# Substitutions in a minibinder against a DUF6292 family protein

The binder covers a helix, the neighbouring strand edge and the C-terminal tail of its target, a DUF6292 family protein from Pseudonocardia acaciae. All structures and binding outcomes here are computed, and none has been measured.

Target sequence: MPQDTTRPRRRATPTERSLVVGYLSAVAVDLARRGIRVRALNTEESDTPAGTLTLDPPMRGAAPWTPTRLRWEPSSGWSASLSHRDHTQLDAVTRYLSSQRSLPTPSAVAHFVAALYADPDTPWACATPTRRRPVGRQLLVKTLSRFAPLGT

Starting binder, 64 residues: MDRITIEFNDYSYPVLEILRESRFRLNFGEVRRELKRRGYAPRSDEDDRKAQRAFDQFRAVFGR

Predicted structure:
């Protein structure tokens, strides 16, 4: 049994946080190509690399539930928080991207979000996260590196 | 320090694309010229400040 992944490491390193920014920024670019604007990107202070995109709500879609915030983290993948347009007292509901990949492409994530604007019950989404085997930290860093801009 | 925050503005998207394509080799003057070539020319001091801020934010995260 893998035992190294049952206890999270301490905080994500500065390099890991930068890789999360790279990946989430690539998603933000693809979202913008679909007219879905991001207002802010934040990394999380957590045991694993994770981050959020706060959406700048566009013109209303047809559905009463609108995505307002996206979150990514390695074990549960991408999720969206949806807020109700008419019943603002209702708690946000969460929808998870249904994906077989540990890191979906930015295009796949942008498609997921676009689909949620049309229908919060889109087949691309689930109410619960897809369970996955924990990924070793080195492999996670390598995979995230595919989206990092080359710097120093 | 430990948390990274990027506030997006209208220039964040083309600036990031330009920087990624150039592998972060361009300085801001070069990025500004590329913005103009792509139809994103800053037309005011405020636009220029937005473009500069976007450049600085991404450079701080991915630069040296």

The binder's first strand pairs with target Arg39 to Thr43. Its first helix lies against target Ser25 to Arg33, and its third ends near target Val21. Each round modifies the baseline, the best design so far.

## Round 1

E7W+F8D+D10W+R64T scores far below the starting design, with no reliable pose. Binder loop residue Phe8 originally packs against target Ala28 and Val38 to Leu41, a largely nonpolar site that probably suits aspartate poorly. Binder Asp10 also gives up the charge that pairs with target Arg37.

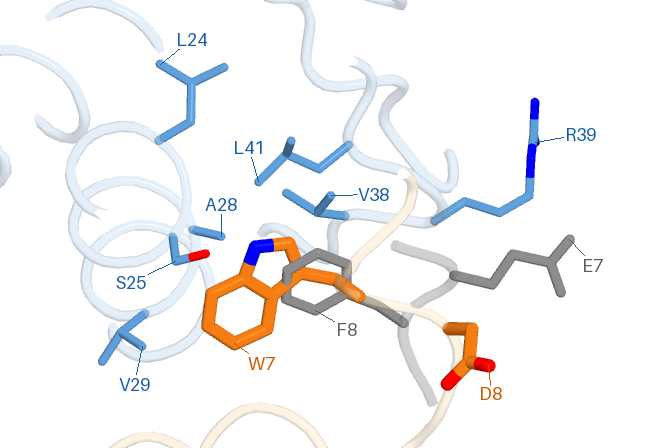
F8D and E7W overlaid on the earlier pose near target Ala28, Val38 and Arg39, with old side chains gray, new ones orange and target residues blue. These views use one predicted model apiece and draw its polar contacts as dashes; some don't hold up in repeat predictions, and the text doesn't count them.

## Round 2

M1S+D2N+Y13D+F62W is predicted to be beneficial and becomes the baseline. In the binder's third helix, the larger Trp62 keeps phenylalanine's contacts with target Val21, Gly22 and Pro149 and adds Leu150. Binder Arg20 gains hydrogen bonds to target Gly22 and Ser25. These gains may outweigh binder Asn2 losing the salt bridge to target Arg17 and Asp13 packing less than tyrosine, although no substitution is isolated.

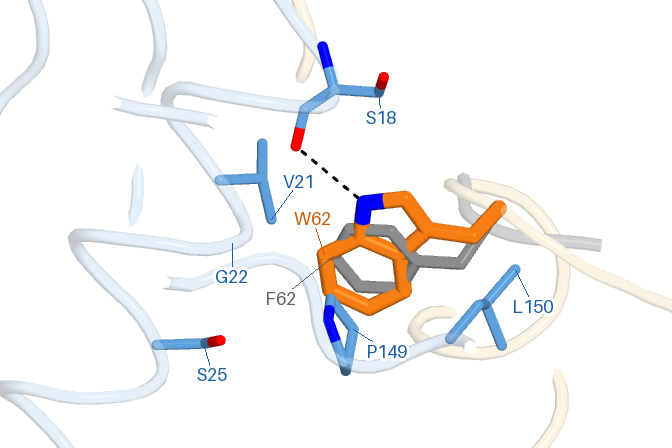
F62W beside target Val21, Gly22, Pro149 and Leu150.

## Round 3

With R3D+E17Y+R20Q+W62A, computed binding goes down sharply. Binder Asp3 places a negative charge near target Glu45, and Tyr17 loses the salt bridge to target Arg33. Binder Gln20 and Ala62 only graze surfaces that their larger predecessors cover, so several losses probably add up.

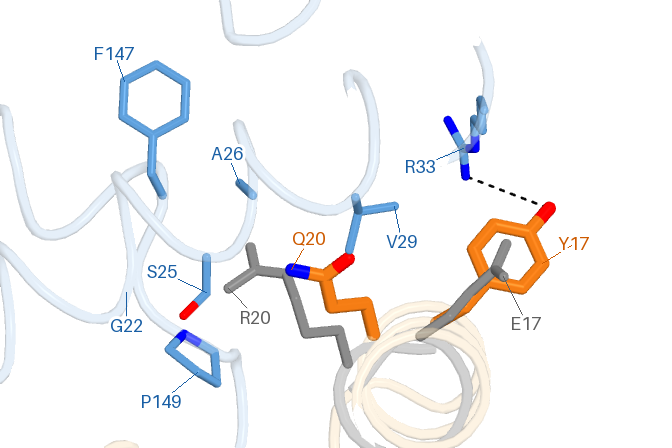
R20Q and E17Y near target Ser25, Val29 and Arg33.

## Round 4

R3T+I6L+R20Y+R23L is far less likely to bind, by the model, and has no dependable placement. In the baseline, binder Arg20 hydrogen-bonds to target Gly22, Ser25 and Phe147, while Ile6 pairs backbones with target Leu41. Leucine lacks isoleucine's strand-favoring beta branch, one possible cause among several.

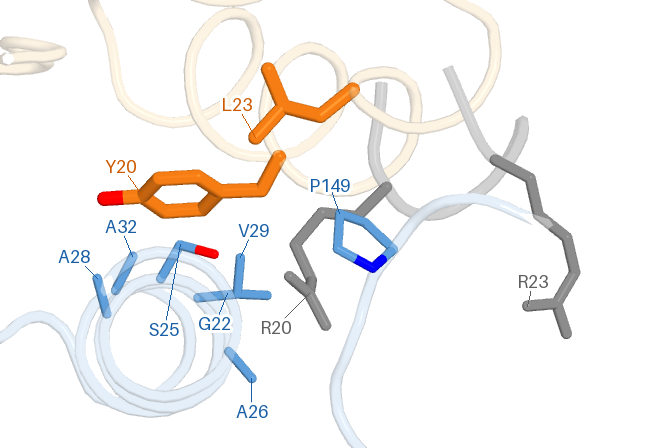
R20Y and R23L overlaid on the earlier pose near target Ser25, Ala26 and Pro149.

## Round 5

Predicted binding is weaker for N2L+F8Y+D13Y. Binder Tyr8 adds a hydrogen bond to target Ser25, and Tyr13 extends its packing to target Ala28 and Val29. However, binder Leu16 and Glu17 lose contact with target Val29, suggesting that the bulkier side chains shift the first helix.

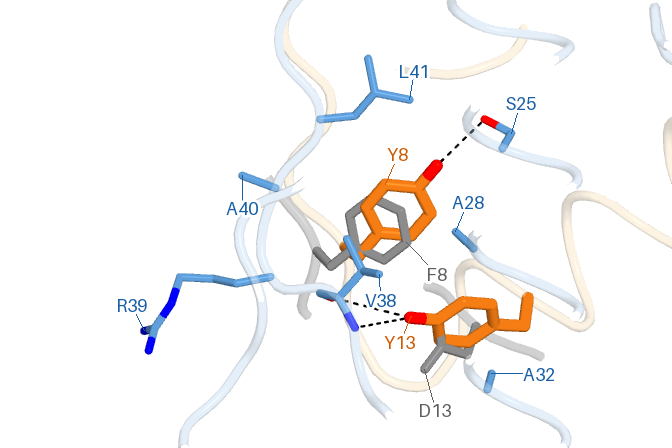
F8Y and D13Y near target Ser25, Ala28 and Val38.

## Round 6

I4V+F8V+G63E scores far below the baseline, and the binder adopts a different pose. Binder Val4 loses the pairing with target Thr43, while Val8 leaves the strand edge for target Val29, Ala32 and Arg33. The smaller side chains may be unable to hold the strand in register.

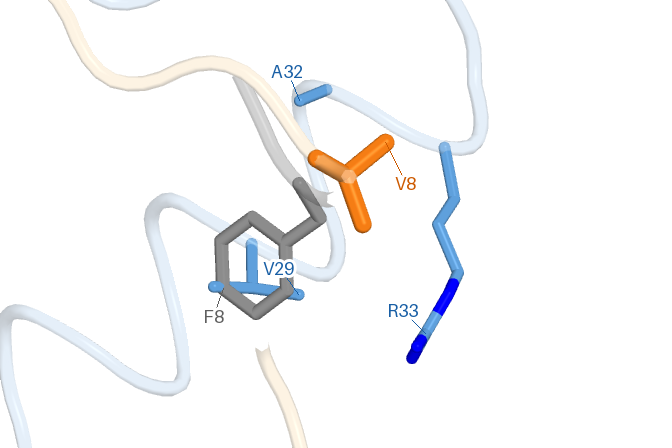
F8V near target Val29, Ala32 and Arg33, with the old binder overlaid on the new pose.

## Round 7

I4T+E7L+G63A is predicted to be deleterious. Binder Thr4 retains the pairing with target Thr43 and the contact with Val21, but no longer packs against Arg17. Positions 7 and 63 of the binder remain peripheral, so the smaller, more polar threonine is a plausible cause.

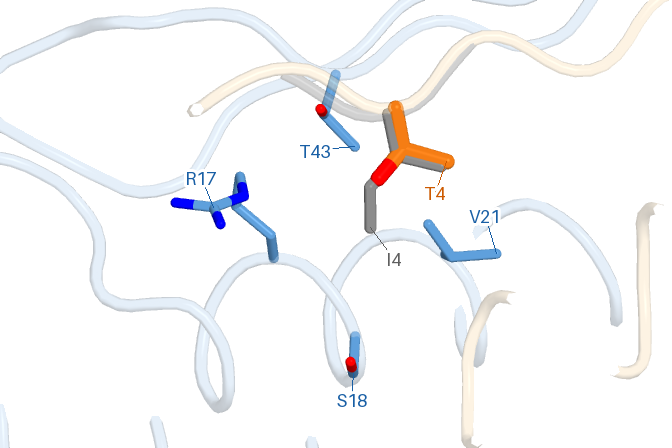
I4T among target Arg17, Val21 and Thr43.

## Round 8

Computed binding goes down with N2L+E7M+E21D. Binder Leu2 keeps its backbone hydrogen bond to target Arg17, and Met7 gains packing on target Ala40. In the binder's first helix, Asp21 is shorter than glutamate and loses the salt bridge to target Arg33, which may outweigh that gain.

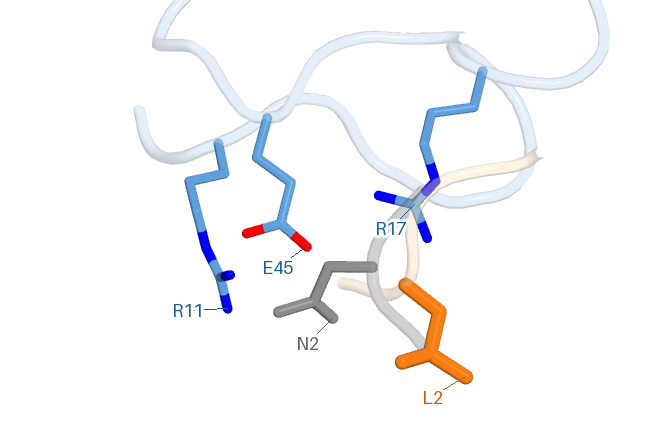
N2L near target Arg11, Arg17 and Glu45.

## Round 9

S1L+I6M+E7D+E17I is predicted to be strongly deleterious, leaving the pose uncertain. Isoleucine cannot reproduce binder Glu17's salt bridge to target Arg33. Methionine and aspartate also favor strands less than the residues they replace, which could loosen the pairing with target Leu41.

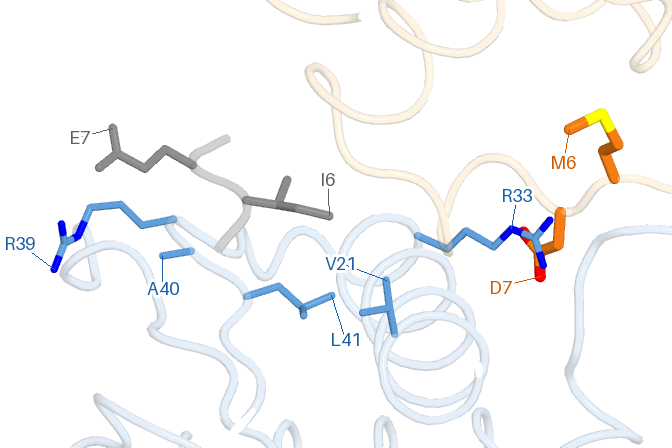
I6M and E7D overlaid on the earlier pose near target Arg39, Ala40 and Leu41.

## Round 10

For S1G+I4N+V61I, predicted binding is much weaker. Binder Asn4 hydrogen-bonds to target Glu45 but abandons isoleucine's packing on Arg17 and Val21, and binder Asn2 loses its bond to target Arg17. Binder Ile61 still touches target Val21. The new polar contact appears to be a poor exchange for nonpolar packing.

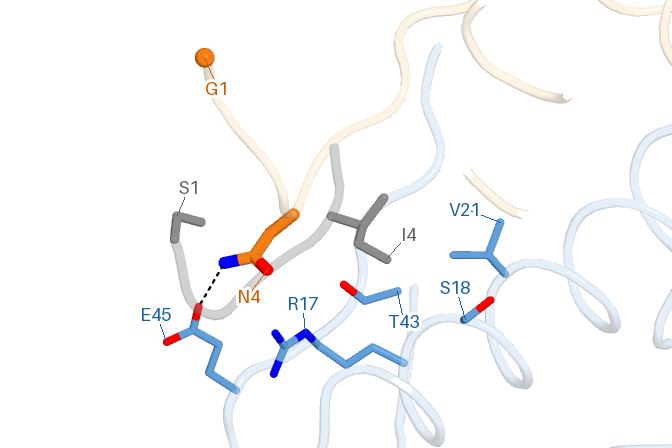
I4N and S1G near target Arg17, Val21 and Glu45.

## Round 11

The model rates I4T+I6Q+D13E+E21D far less likely to bind. Backbone pairing survives, and the longer binder Glu13 reaches target Arg37 for a salt bridge. Yet binder Thr4 loses its packing on target Arg17 and Val21, and Asp21 again misses target Arg33. Pairing alone seems insufficient.

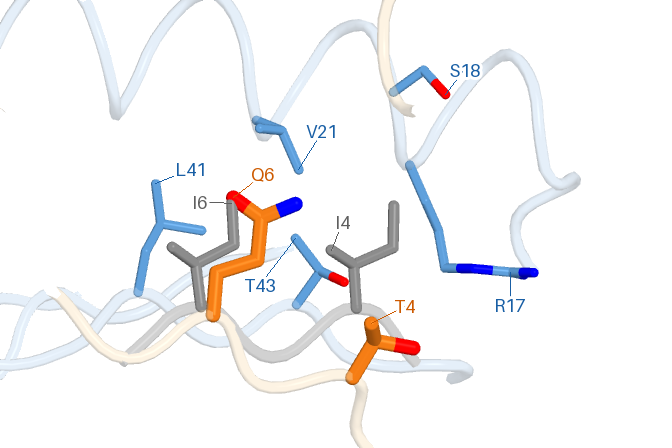
I4T and I6Q near target Val21, Leu41 and Thr43.

## Round 12

Y11L+L16A+F24E scores above the baseline and replaces it. Binder Leu11, like the tyrosine before it, makes no lasting contact. Binder Ala16 gives up most of leucine's packing on target Ser25 and Val29, and Glu24 loses phenylalanine's packing on target Pro149 and Leu150.

Elsewhere, binder Phe8 regains target Leu41, Asp13 moves from target Ala32 to Val29, and Arg20 trades hydrogen bonds to target Gly22 and Phe147 for packing on Gly22. Less bulk may let the helix settle differently, but the contacts do not clearly explain the gain.

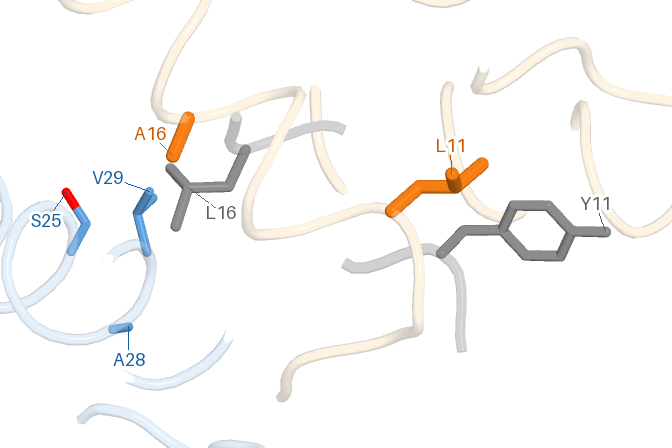
L16A and Y11L near target Ser25, Ala28 and Val29.

## Round 13

R3G+R20L+R64Q is predicted to be neutral, and the baseline stays. Binder Leu20 packs on target Ser25 and Ala26 without arginine's hydrogen bonds, and Gln64 loses contact with the target's tail. Possible compensation comes from binder Gly3 bonding through its backbone to target Glu45 and Asp13 forming a salt bridge with target Arg37.

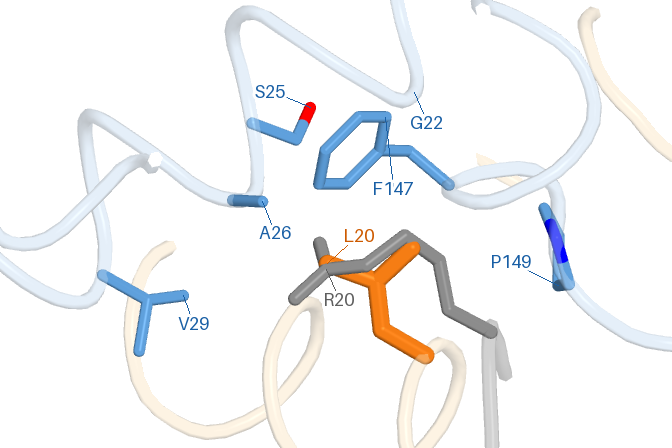
R20L near target Gly22, Ser25 and Ala26.

## Round 14

Computed binding goes down steeply for I4L+F8M+E17R+S22N, and no credible pose emerges. Binder Arg17 brings a positive charge to the position that pairs with target Arg33. Leu4 and Met8 keep the binder's strand region hydrophobic, but their shapes may fit less well than isoleucine and phenylalanine.

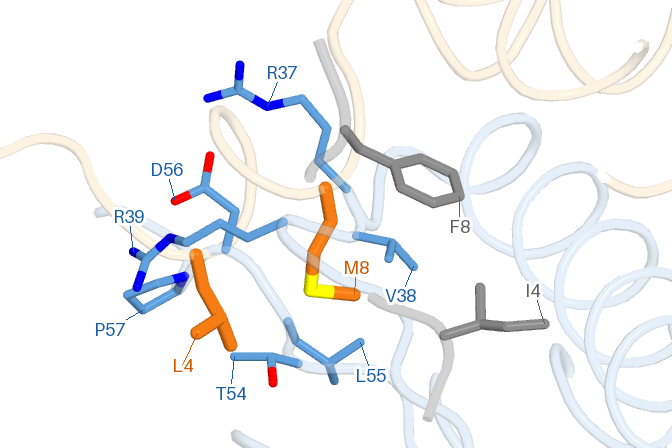
I4L and F8M overlaid on the earlier pose, with target Arg37, Val38 and Arg39.

## Round 15

I6A+E7D+A16G scores far below the baseline, without a trustworthy pose. The original residues offer only backbone pairing with target Leu41 and glancing contacts. The cost may therefore lie in the binder's fold, since alanine and aspartate are poor strand formers and glycine destabilizes helices.

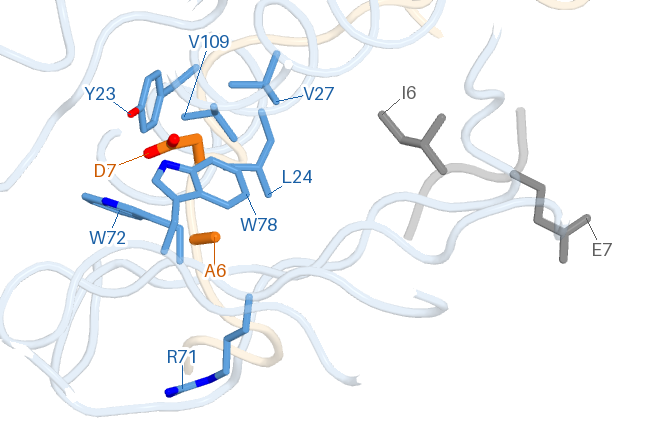
I6A and E7D overlaid on the earlier pose, with target Tyr23, Leu24 and Val27.

## Round 16

Predicted binding is far weaker with I6L+F8S+R23Y, and the placement is unresolved. Serine is too small to reproduce binder Phe8's packing between target Ala28 and Leu41. The binder also loses the beta branch of Ile6 and the arginine that rests on target Leu150, so the cause remains ambiguous.

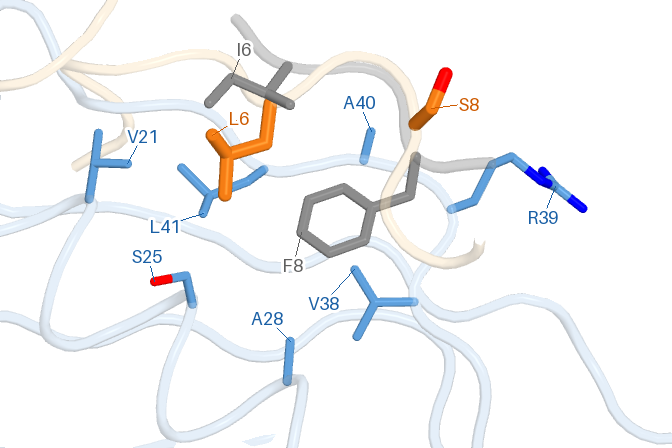
F8S and I6L overlaid on the earlier pose near target Ala28, Val38 and Leu41.

## Round 17

E17W+S22V+V61Y is predicted to be highly deleterious, with no convincing complex. Tryptophan removes binder Glu17's charge pairing with target Arg33. Tyrosine may also be too large for the space where binder Val61 meets target Ser18 and Val21.

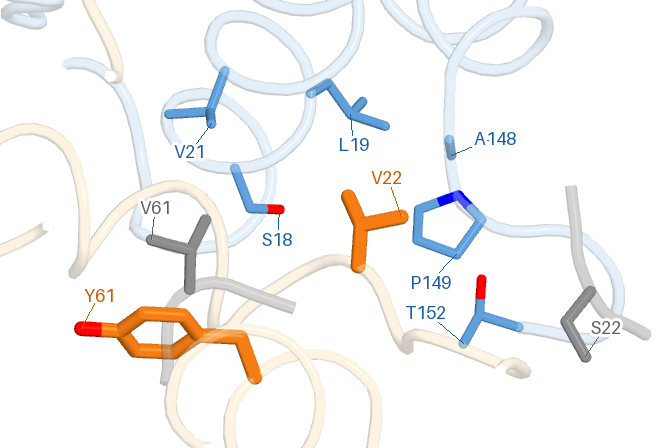
V61Y and S22V overlaid on the earlier pose near target Ser18, Val21 and Pro149.

## Round 18

N2D+R3K+W62F scores below the baseline. Binder Phe62 still packs on target Val21, Gly22 and Pro149, but loses tryptophan's packing and hydrogen bond at Ser18. Binder Arg20 also loses its bond to target Ser25. New packing by binder Asp2 on target Arg17 and Lys3 on target Asn42 apparently does not compensate.

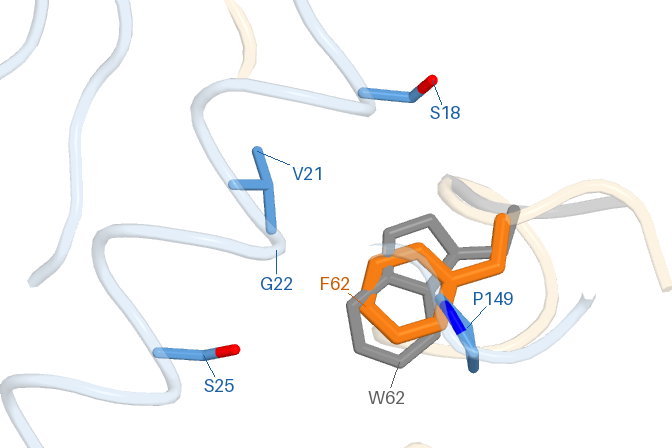
W62F beside target Ser18, Val21 and Pro149.

## Round 19

R3N+I6F+F58Y is much less likely to bind in the model, which cannot place it reliably. Phenylalanine adds bulk where binder Ile6 pairs with target Leu41, and Tyr58 adds a hydroxyl to a ring that packs on target Val21. Either could disturb the fit.

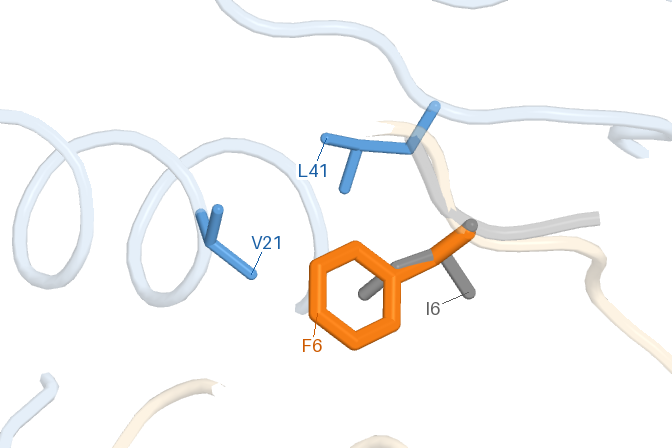
I6F near target Val21 and Leu41.

## Final design

The round 12 design is the best overall. It carries M1S+D2N+Y11L+Y13D+L16A+F24E+F62W, scores above the start and has a confidently predicted interface.

Final binder: SNRITIEFNDLSDPVAEILRESRERLNFGEVRRELKRRGYAPRSDEDDRKAQRAFDQFRAVWGR

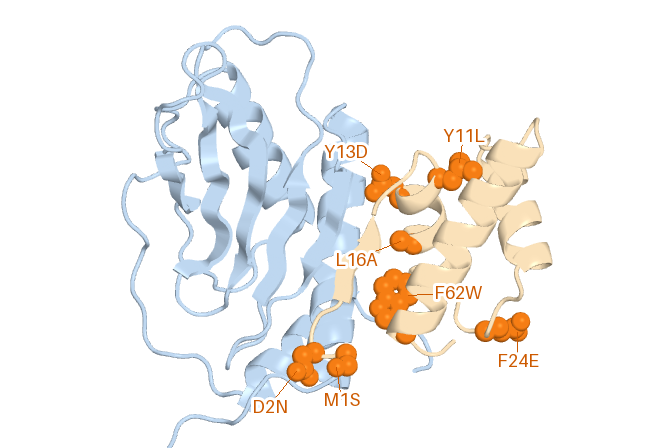
The final complex, with the target pale blue, the binder pale orange and the substituted side chains as orange spheres.

## What this target wants from a binder

The predictions favor a strand paired with target Arg39 to Thr43. Binder Ile4 supplies nonpolar packing on target Arg17 and Val21, Ile6 probably supports the strand, and Phe8 fills the site around target Ala28 and Val38. Every variant altering these positions scores lower, even with conservative replacements, although each carries other substitutions too.

Along the target helix, the model favors glutamates at binder positions 17 and 21, facing target Arg33. It also favors binder Phe58, Val61 and Trp62 around target Val21, with the tryptophan spanning Ser18 to Pro149. Binder positions 13, 16 and 24 do not appear to need large hydrophobic side chains, and the arginines at 3, 20 and 64 can be replaced together with little predicted change.

The predictions argue against small or polar residues at binder positions 4 and 8, replacing Ile6, shrinking Trp62, and removing or shortening the acids that face target Arg33.